# Nanobody changes against a plasmid stabilization protein

The target is a plasmid stabilization protein from Candidatus Gottesmanbacteria.

Target sequence: MKQIVFSTSFRKAYRERIVLHPHLVKLFRKKFKIFKSKDQVELYIHALGGRMTGQSAFFLDYDLRLVFKETKNSYIFIDIGTHPQVYQ

Starting nanobody, numbered sequentially rather than by an antibody scheme: QVQLQESGGGLVQAGGSLRLSCAASGSTSSIFLVGWYRQAPGKEREQVAGIIRDGITAYADSVKGRFTISRDNDTVYLQMNSLKPEDTAVYYCAAKVPSPRLPGLSIQYWGQGTQVTVSS

Predicted complex (target, then binder):
């Protein structure tokens, strides 16, 4: 499995939007485990377009998503938040 | 509250096709995601397909290219082509709505299931 790198922007978004909400922390941990597994159907991984071309996203739940980029050697986690927080 | 009713299951020979339907009733305007799941005897329930309100779909690797999920208003369909004996299972639909108490989380409702049996 490729290395997973938490970017500076991801760490900031996580600290600001996720850390203070225990249920969202548990949700992230669950979805991160699935991202590292073989069966990823429940994440709805999809490519992004427009100004975010080259990036992908997956769902944690309802409006909450994680944005990442795949490189040859790694997955780089870029952002986490609601639809308007990540796609403005 | 959301109620789900599956239909369209049955017995089919390998290589055949079936179309499953999931009809939603009740407070359906809040549904943002519908998934199809299956459970074979002695196995854990697994998701095979899903569709989000904005049209994003996802499929398990085991069904990609053979199964197609689609939505028409409050009914979600699973078109199953090129069926194999390994597809034999009870198929369930499930719908997610936003949680009123936990922002960013959802509540999931389940149907009762419909049996699909694929003979060799």
């Amino acid at each position: 499995m490729k290395q997973i790198v938490f970017s500076t922007s991801f760490r900031k978004a996580y600290r600001e939007r996720i850390v203070l909400h225990p249920h969202l922390v548990k949700l992230f941990r669950k979805k991160f485990k699935i991202f590292k597994s073989k069966d990823q159907v429940e994440l709805y991984i999809h490519a992004l377009g427009g100004r975010m071309t080259g990036q992908s996203a997956f769902f944690l739940d309802y409006d909450l998503r994680l944005v990442f980029k795949e490189t040859k050697n790694s997955y780089i986690f870029i952002d986490i938040g609601t639809h308007p927080q990540v796609y403005q | 509250q959301v109620q789900l009713q599956e239909s369209g299951g049955g017995l089919v020979q390998a290589g055949g096709s079936l179309r499953l339907s999931c009809a939603a009733s009740g407070s359906t305007s809040s549904i943002f995601l519908v998934g199809w799941y299956r459970q074979a005897p002695g196995k854990e329930r697994e998701q095979v397909a899903g569709i989000i309100r904005d049209g994003i779909t996802a499929y398990a690797d085991s069904v990609k290219g053979r199964f197609t999920i689609s939505r028409d208003n409050d009914t979600v369909y699973l078109q199953m082509n090129s069926l194999k004996p390994e597809d034999t299972a009870v198929y369930y639909c499930a719908a997610k709505v936003p949680s009123p108490r936990l922002p960013g989380l959802s509540i999931q409702y389940w149907g009762q299931g419909t049996q699909v049996t694929v003979s060799s």

All structures and binding outcomes here are computed predictions, and none is measured in an assay.

## CDR1 and CDR2 at target Tyr44

Trial 1 changes the binder's Leu33 to Gln in CDR1 and Ile52 to Met in CDR2. With both in the sequence, predicted affinity is higher. The partners stay the same: position 33 rests against target Tyr44, and position 52 against target Tyr44 and Phe59. Flexible methionine may settle better between the rings, but the contacts do not show which change helps. This design becomes the baseline.

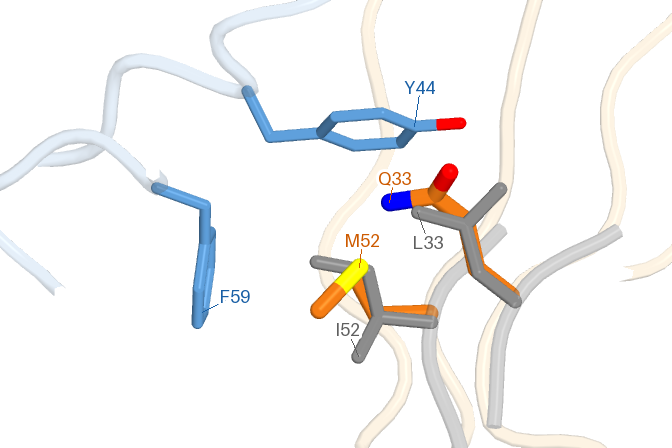
Leu33 to Gln and Ile52 to Met beside target Tyr44 and Phe59, with old side chains gray, new ones orange and target residues blue. In every panel, a dashed line is a polar contact in that particular model; the discussion ignores those that don't recur across predictions.

## CDR3 around target Asp61

Trial 2 changes Pro98 to Met and Ser106 to Lys. I read the pair as a loss for predicted binding. Met98 keeps proline's contact with target Tyr62, while Lys106 replaces serine's hydrogen bonds to target Asp61, including a backbone bond, with a salt bridge. The binder's Leu105 also comes away from target His23 and Asp61. Pairing opposite charges apparently does not make up for disturbing the loop, and the baseline stays.

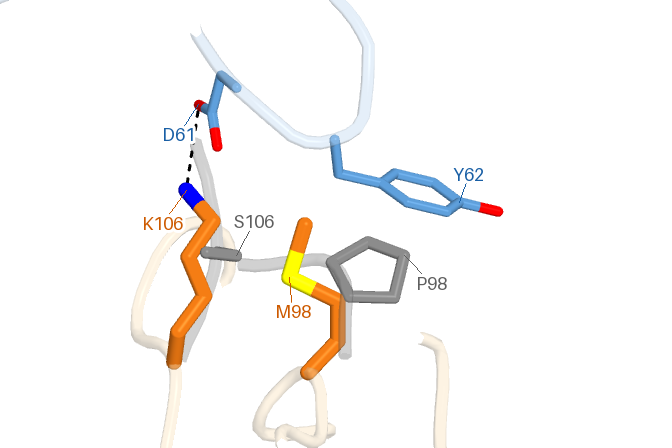
Pro98 to Met and Ser106 to Lys, with target Asp61 and Tyr62.

Trial 3 changes Pro103 to Gln and Ser106 to Tyr. In this model, they appear to leave the binder worse at binding the target. Position 103 goes from grazing target His23 to forming a backbone hydrogen bond with it, and the binder's Gly104 gains one to target Asp61. However, Tyr106 finds no lasting partner, and the binder's Leu105 loses the same contacts as before. Neither change is kept.

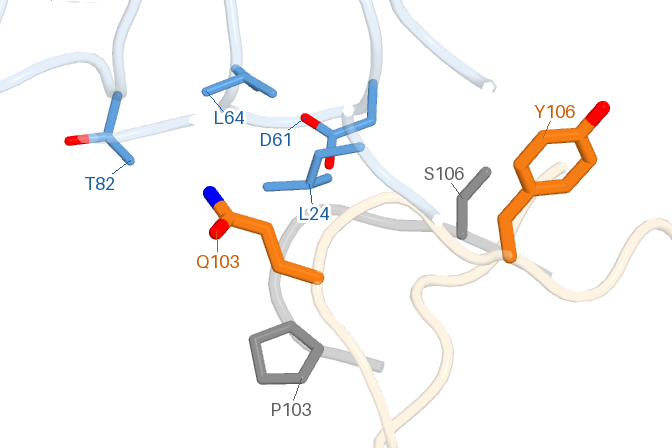
Pro103 to Gln and Ser106 to Tyr, with target Leu24, Asp61, Leu64 and Thr82.

Trial 4 tests Ser106 to Asp alone, giving a weaker predicted hit than the baseline. Asp106 only brushes target Asp61 and Tyr62, and serine's hydrogen bonds are gone. The binder's Gly104 again bonds to Asp61 while Leu105 pulls away. Repulsion between the aspartates may add to the cost, though neutral tyrosine loses those bonds too. Serine stays.

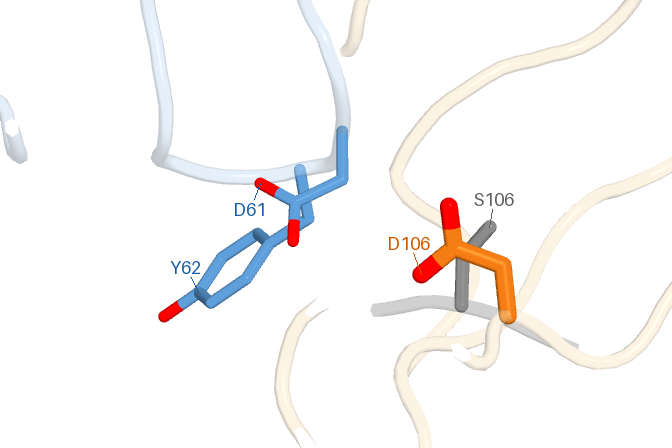
Ser106 to Asp, with target Asp61 and Tyr62.

Trial 5 changes Gly104 to Pro and Ser106 to Thr. Once these are in, computed affinity is lower. Pro104 lies against target His23, Leu24 and Asp61, but gives up glycine's backbone-to-backbone hydrogen bond with target Tyr62. Thr106 merely skims Tyr62 and no longer bonds to Asp61. Either loss could matter, and the pair is dropped.

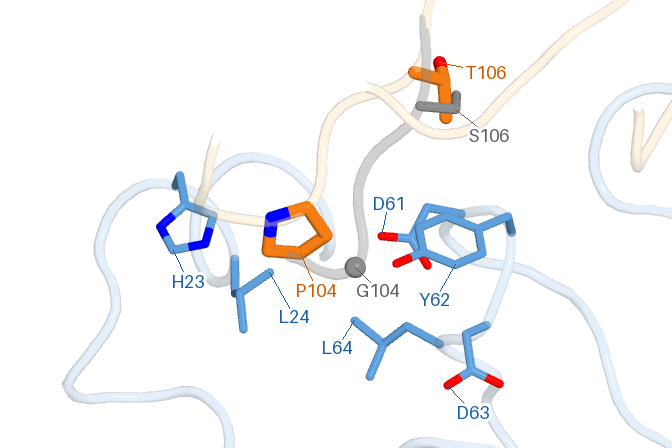
Gly104 to Pro and Ser106 to Thr, with target His23, Leu24, Asp61, Tyr62, Asp63 and Leu64.

Trial 6 isolates Ser106 to Thr. As I see it, this is a loss for modelled binding. Threonine keeps a hydroxyl yet holds no stable target contact, and the binder's Leu105 again leaves target His23 and Asp61. Every replacement at 106 is larger than serine and produces this pattern, suggesting that the loop needs a very small hydrogen-bonding residue here. The baseline is unchanged.

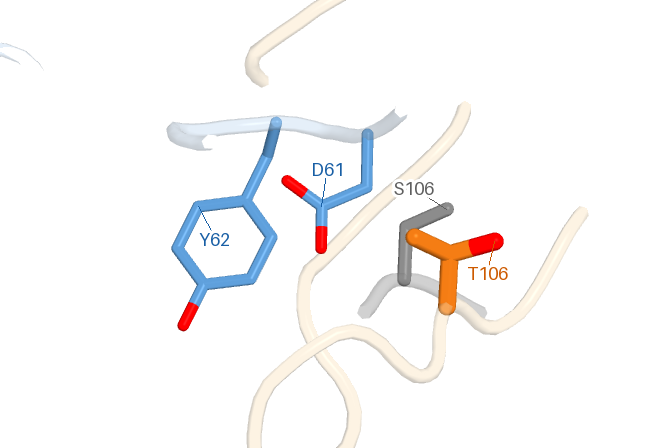
Ser106 to Thr, with target Asp61 and Tyr62.

## CDR1 and CDR2 at target Tyr62 and Val41

Trial 7 changes Phe32 to Arg in CDR1 and Ala58 to Leu in CDR2. The model suggests they make the nanobody a poorer binder. Arg32 still meets target Tyr62, but without an aromatic ring. Leu58 adds target Glu42 to alanine's partners, Val41 and Tyr44. The binder's Gln33 gains a hydrogen bond to Tyr44, while its Ile56 loses contact with that ring. Crowding at 58 or the missing ring at 32 could be responsible, and neither change is retained.

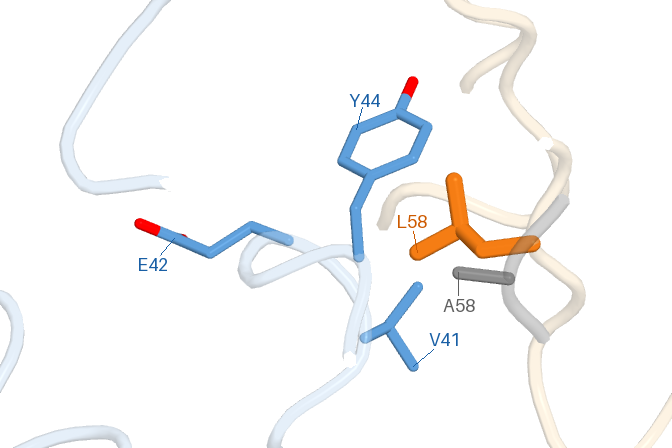
Ala58 to Leu, with target Val41, Glu42 and Tyr44.

## CDR3 near target Leu24 and Leu64

Trial 8 changes Gly104 to Phe, making a stronger predicted hit than the baseline. Phe104 preserves the backbone bond with target Tyr62 and sets its ring against target Leu24, Leu64 and Thr82. The binder's Lys96 gains a salt bridge to target Asp61, although Leu105 loses touch with that residue. The likely benefit is covering a largely hydrophobic patch that glycine cannot reach. Phe104 joins the baseline.

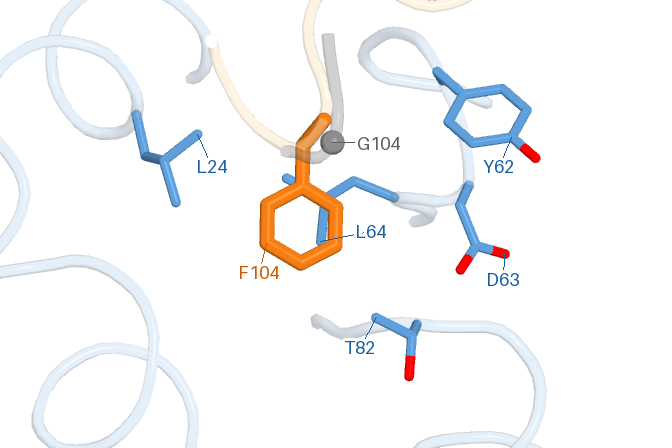
Gly104 to Phe, with target Leu24, Tyr62, Asp63, Leu64 and Thr82.

Trial 9 changes Tyr59 to His in CDR2 and Phe104 to Trp. With these in place, expected affinity is much lower. Position 59 only grazes target Val41 in either form. Trp104 keeps target Leu24 and the backbone bond but loses Leu64 and Thr82, and the binder's Lys96 loses its salt bridge. The larger ring probably fits the patch poorly, though His59 may contribute. Both are set aside.

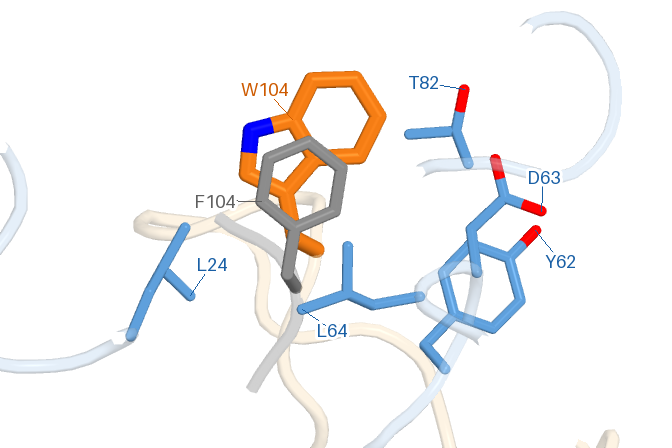
Phe104 to Trp, with target Leu24, Tyr62, Asp63, Leu64 and Thr82.

## The binder's face against target Tyr44

Trial 10 changes Gly50 to Arg in CDR2. I take this as a large loss for predicted binding. Glycine sits just within reach of target Tyr44, and with arginine the model cannot place the binder reliably. There may be no room for a long charged side chain, but no dependable contacts are available to confirm that. Glycine stays.

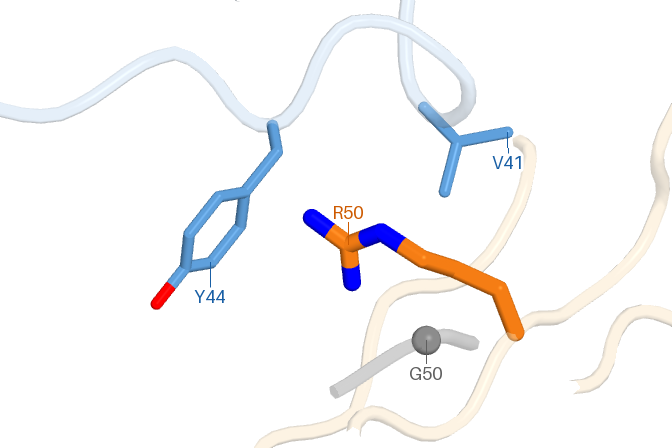
Gly50 to Arg, with target Val41 and Tyr44.

Trial 11 returns Gln33 to Leu and changes Met52 to Leu. In the model, the binder appears worse at holding the target. Both leucines touch target Tyr44 and Phe59, the latter a new partner for position 33. Further away, the binder's Lys96 loses its salt bridge and Phe104 its backbone bond. Branched side chains might shift how the binder sits, though the local contacts do not explain the decline. Gln33 and Met52 remain.

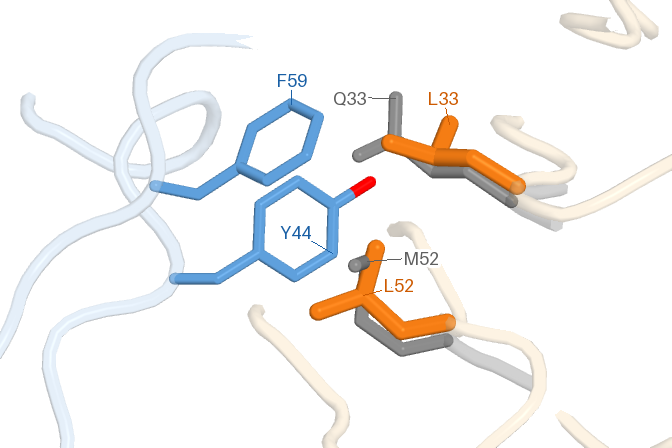
Gln33 to Leu and Met52 to Leu, with target Tyr44 and Phe59.

## CDR2 at target Val41 and CDR3 along target His23 and Tyr62

Trial 12 changes Ala58 to Lys and Leu105 to Asn, yielding a far weaker predicted hit than the baseline. Lys58 keeps target Tyr44 but trades Val41 for Ile45, hydrogen bonding to its backbone. Asn105 gives up leucine's firm contact with target His23 and only skims the area. Both swaps put polar groups in place of nonpolar ones, which plausibly costs more than the new bond returns. Neither is kept.

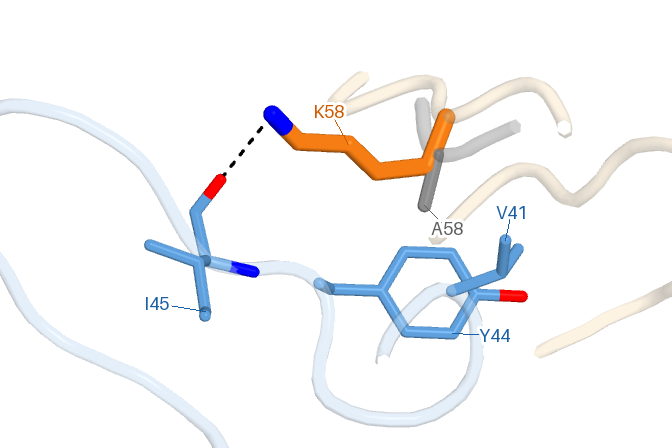
Ala58 to Lys, with target Val41, Tyr44 and Ile45.

Trial 13 changes Pro98 to Tyr. Once tyrosine is in, modelled affinity is much lower. It still touches target Tyr62, but the binder loses the Lys96 salt bridge, the Phe104 backbone bond and Leu105's contact with target His23. Proline probably holds CDR3 in shape, which also fits the result with Met98. Proline stays.

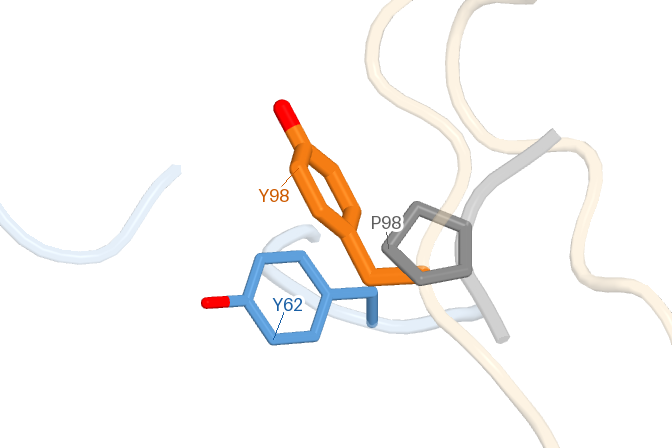
Pro98 to Tyr, with target Tyr62.

Trial 14 changes Pro103 to Arg and Leu105 to Met. To my eye, this is a gain for predicted binding. Arg103 only brushes target His23 and Leu24, as proline does, and Met105 keeps the His23 contact. The binder's Phe32 now reaches target Asp61 and its Leu102 meets His23, while framework Gln47 loses target Glu42. A subtle resettling of the loop may explain the gain, but neither change can be credited alone. Both enter the baseline.

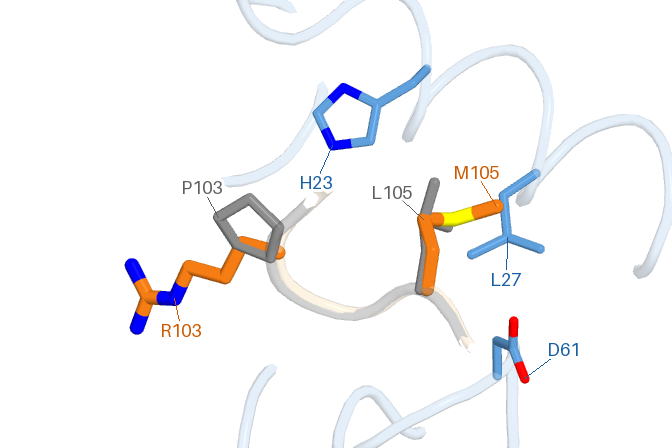
Pro103 to Arg and Leu105 to Met, with target His23, Leu27 and Asp61.

Trial 15 changes Leu102 to Tyr and Arg103 to Trp. The model indicates that they leave the binder much worse at binding. Tyr102 stays on target His23, and Trp103 reaches target Thr82. The binder's Phe104 gains His23 but loses target Leu64, while its Phe32 and Lys96 lose their links to target Asp61. The added rings seem to push Phe104 out of position, and the baseline stands.

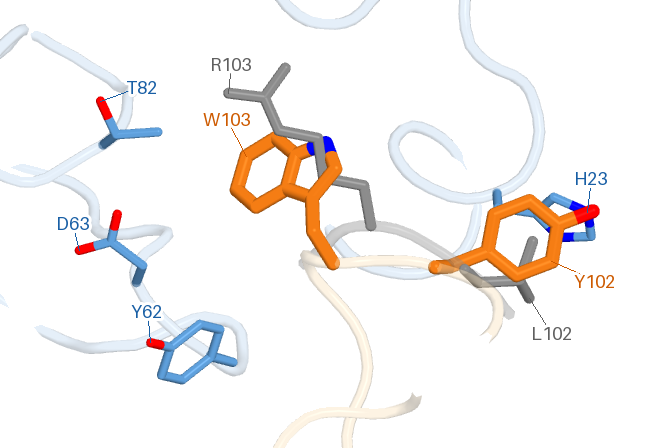
Leu102 to Tyr and Arg103 to Trp, with target His23, Tyr62, Asp63 and Thr82.

## CDR2 at target His46

Trial 16 changes Ile56 to Val, giving a predicted hit comparable to the baseline. The shorter side chain keeps target Tyr44 and His46 but no longer reaches Phe59, so that contact seems to contribute little. Ile56 is retained.

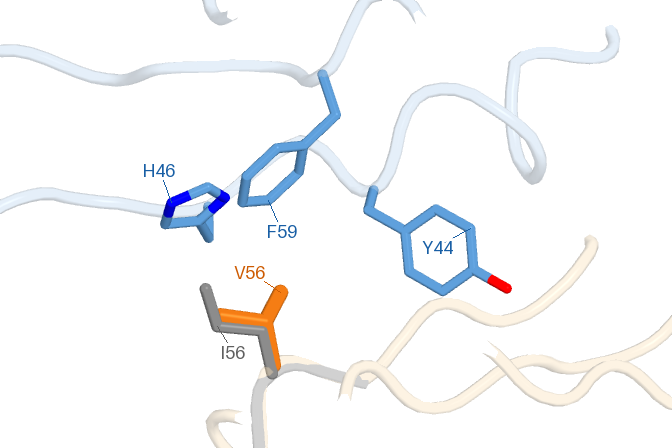
Ile56 to Val, with target Tyr44, His46 and Phe59.

## What the predictions favor

The best design is the one from trial 14, carrying Gln33, Met52, Arg103, Phe104 and Met105. Its interface is confidently modelled, and it is predicted to bind far better than the start.

Final sequence: QVQLQESGGGLVQAGGSLRLSCAASGSTSSIFQVGWYRQAPGKEREQVAGIMRDGITAYADSVKGRFTISRDNDTVYLQMNSLKPEDTAVYYCAAKVPSPRLRFMSIQYWGQGTQVTVSS

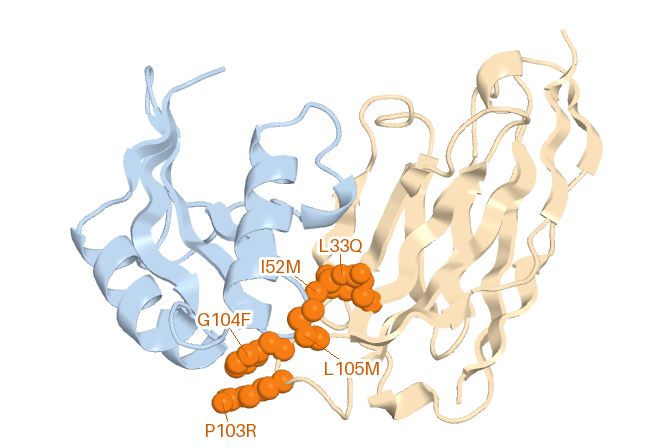
The whole final complex, with the target pale blue, the binder pale orange and side chains that differ from the start as orange spheres.

Around target Val41, Tyr44 and Phe59, the predictions favor the binder's Gln33 and Met52 together, Ile or Val at 56, and small residues at 50 and 58. Framework Gln47 supplies a hydrogen bond to Tyr44.

Around target Asp61 and Tyr62, they favor keeping the binder's Ser106 for its hydrogen bonds and Pro98, probably for loop shape, alongside Phe32 and the Lys96 salt bridge. The patch of target Leu24, Leu64 and Thr82 suits phenylalanine at binder position 104, with its backbone bond intact. Target His23 suits nonpolar, nonaromatic side chains at binder positions 102 and 105.

The predictions disfavor enlarging the binder's Ser106, replacing Pro98 or putting arginine at 50. Designs with extra aromatic bulk at 102 to 104 beyond Phe104, or with larger residues at 58, also fare worse, though those changes are tested only in pairs. A new contact is a poor bargain when it displaces the ones CDR3 already makes.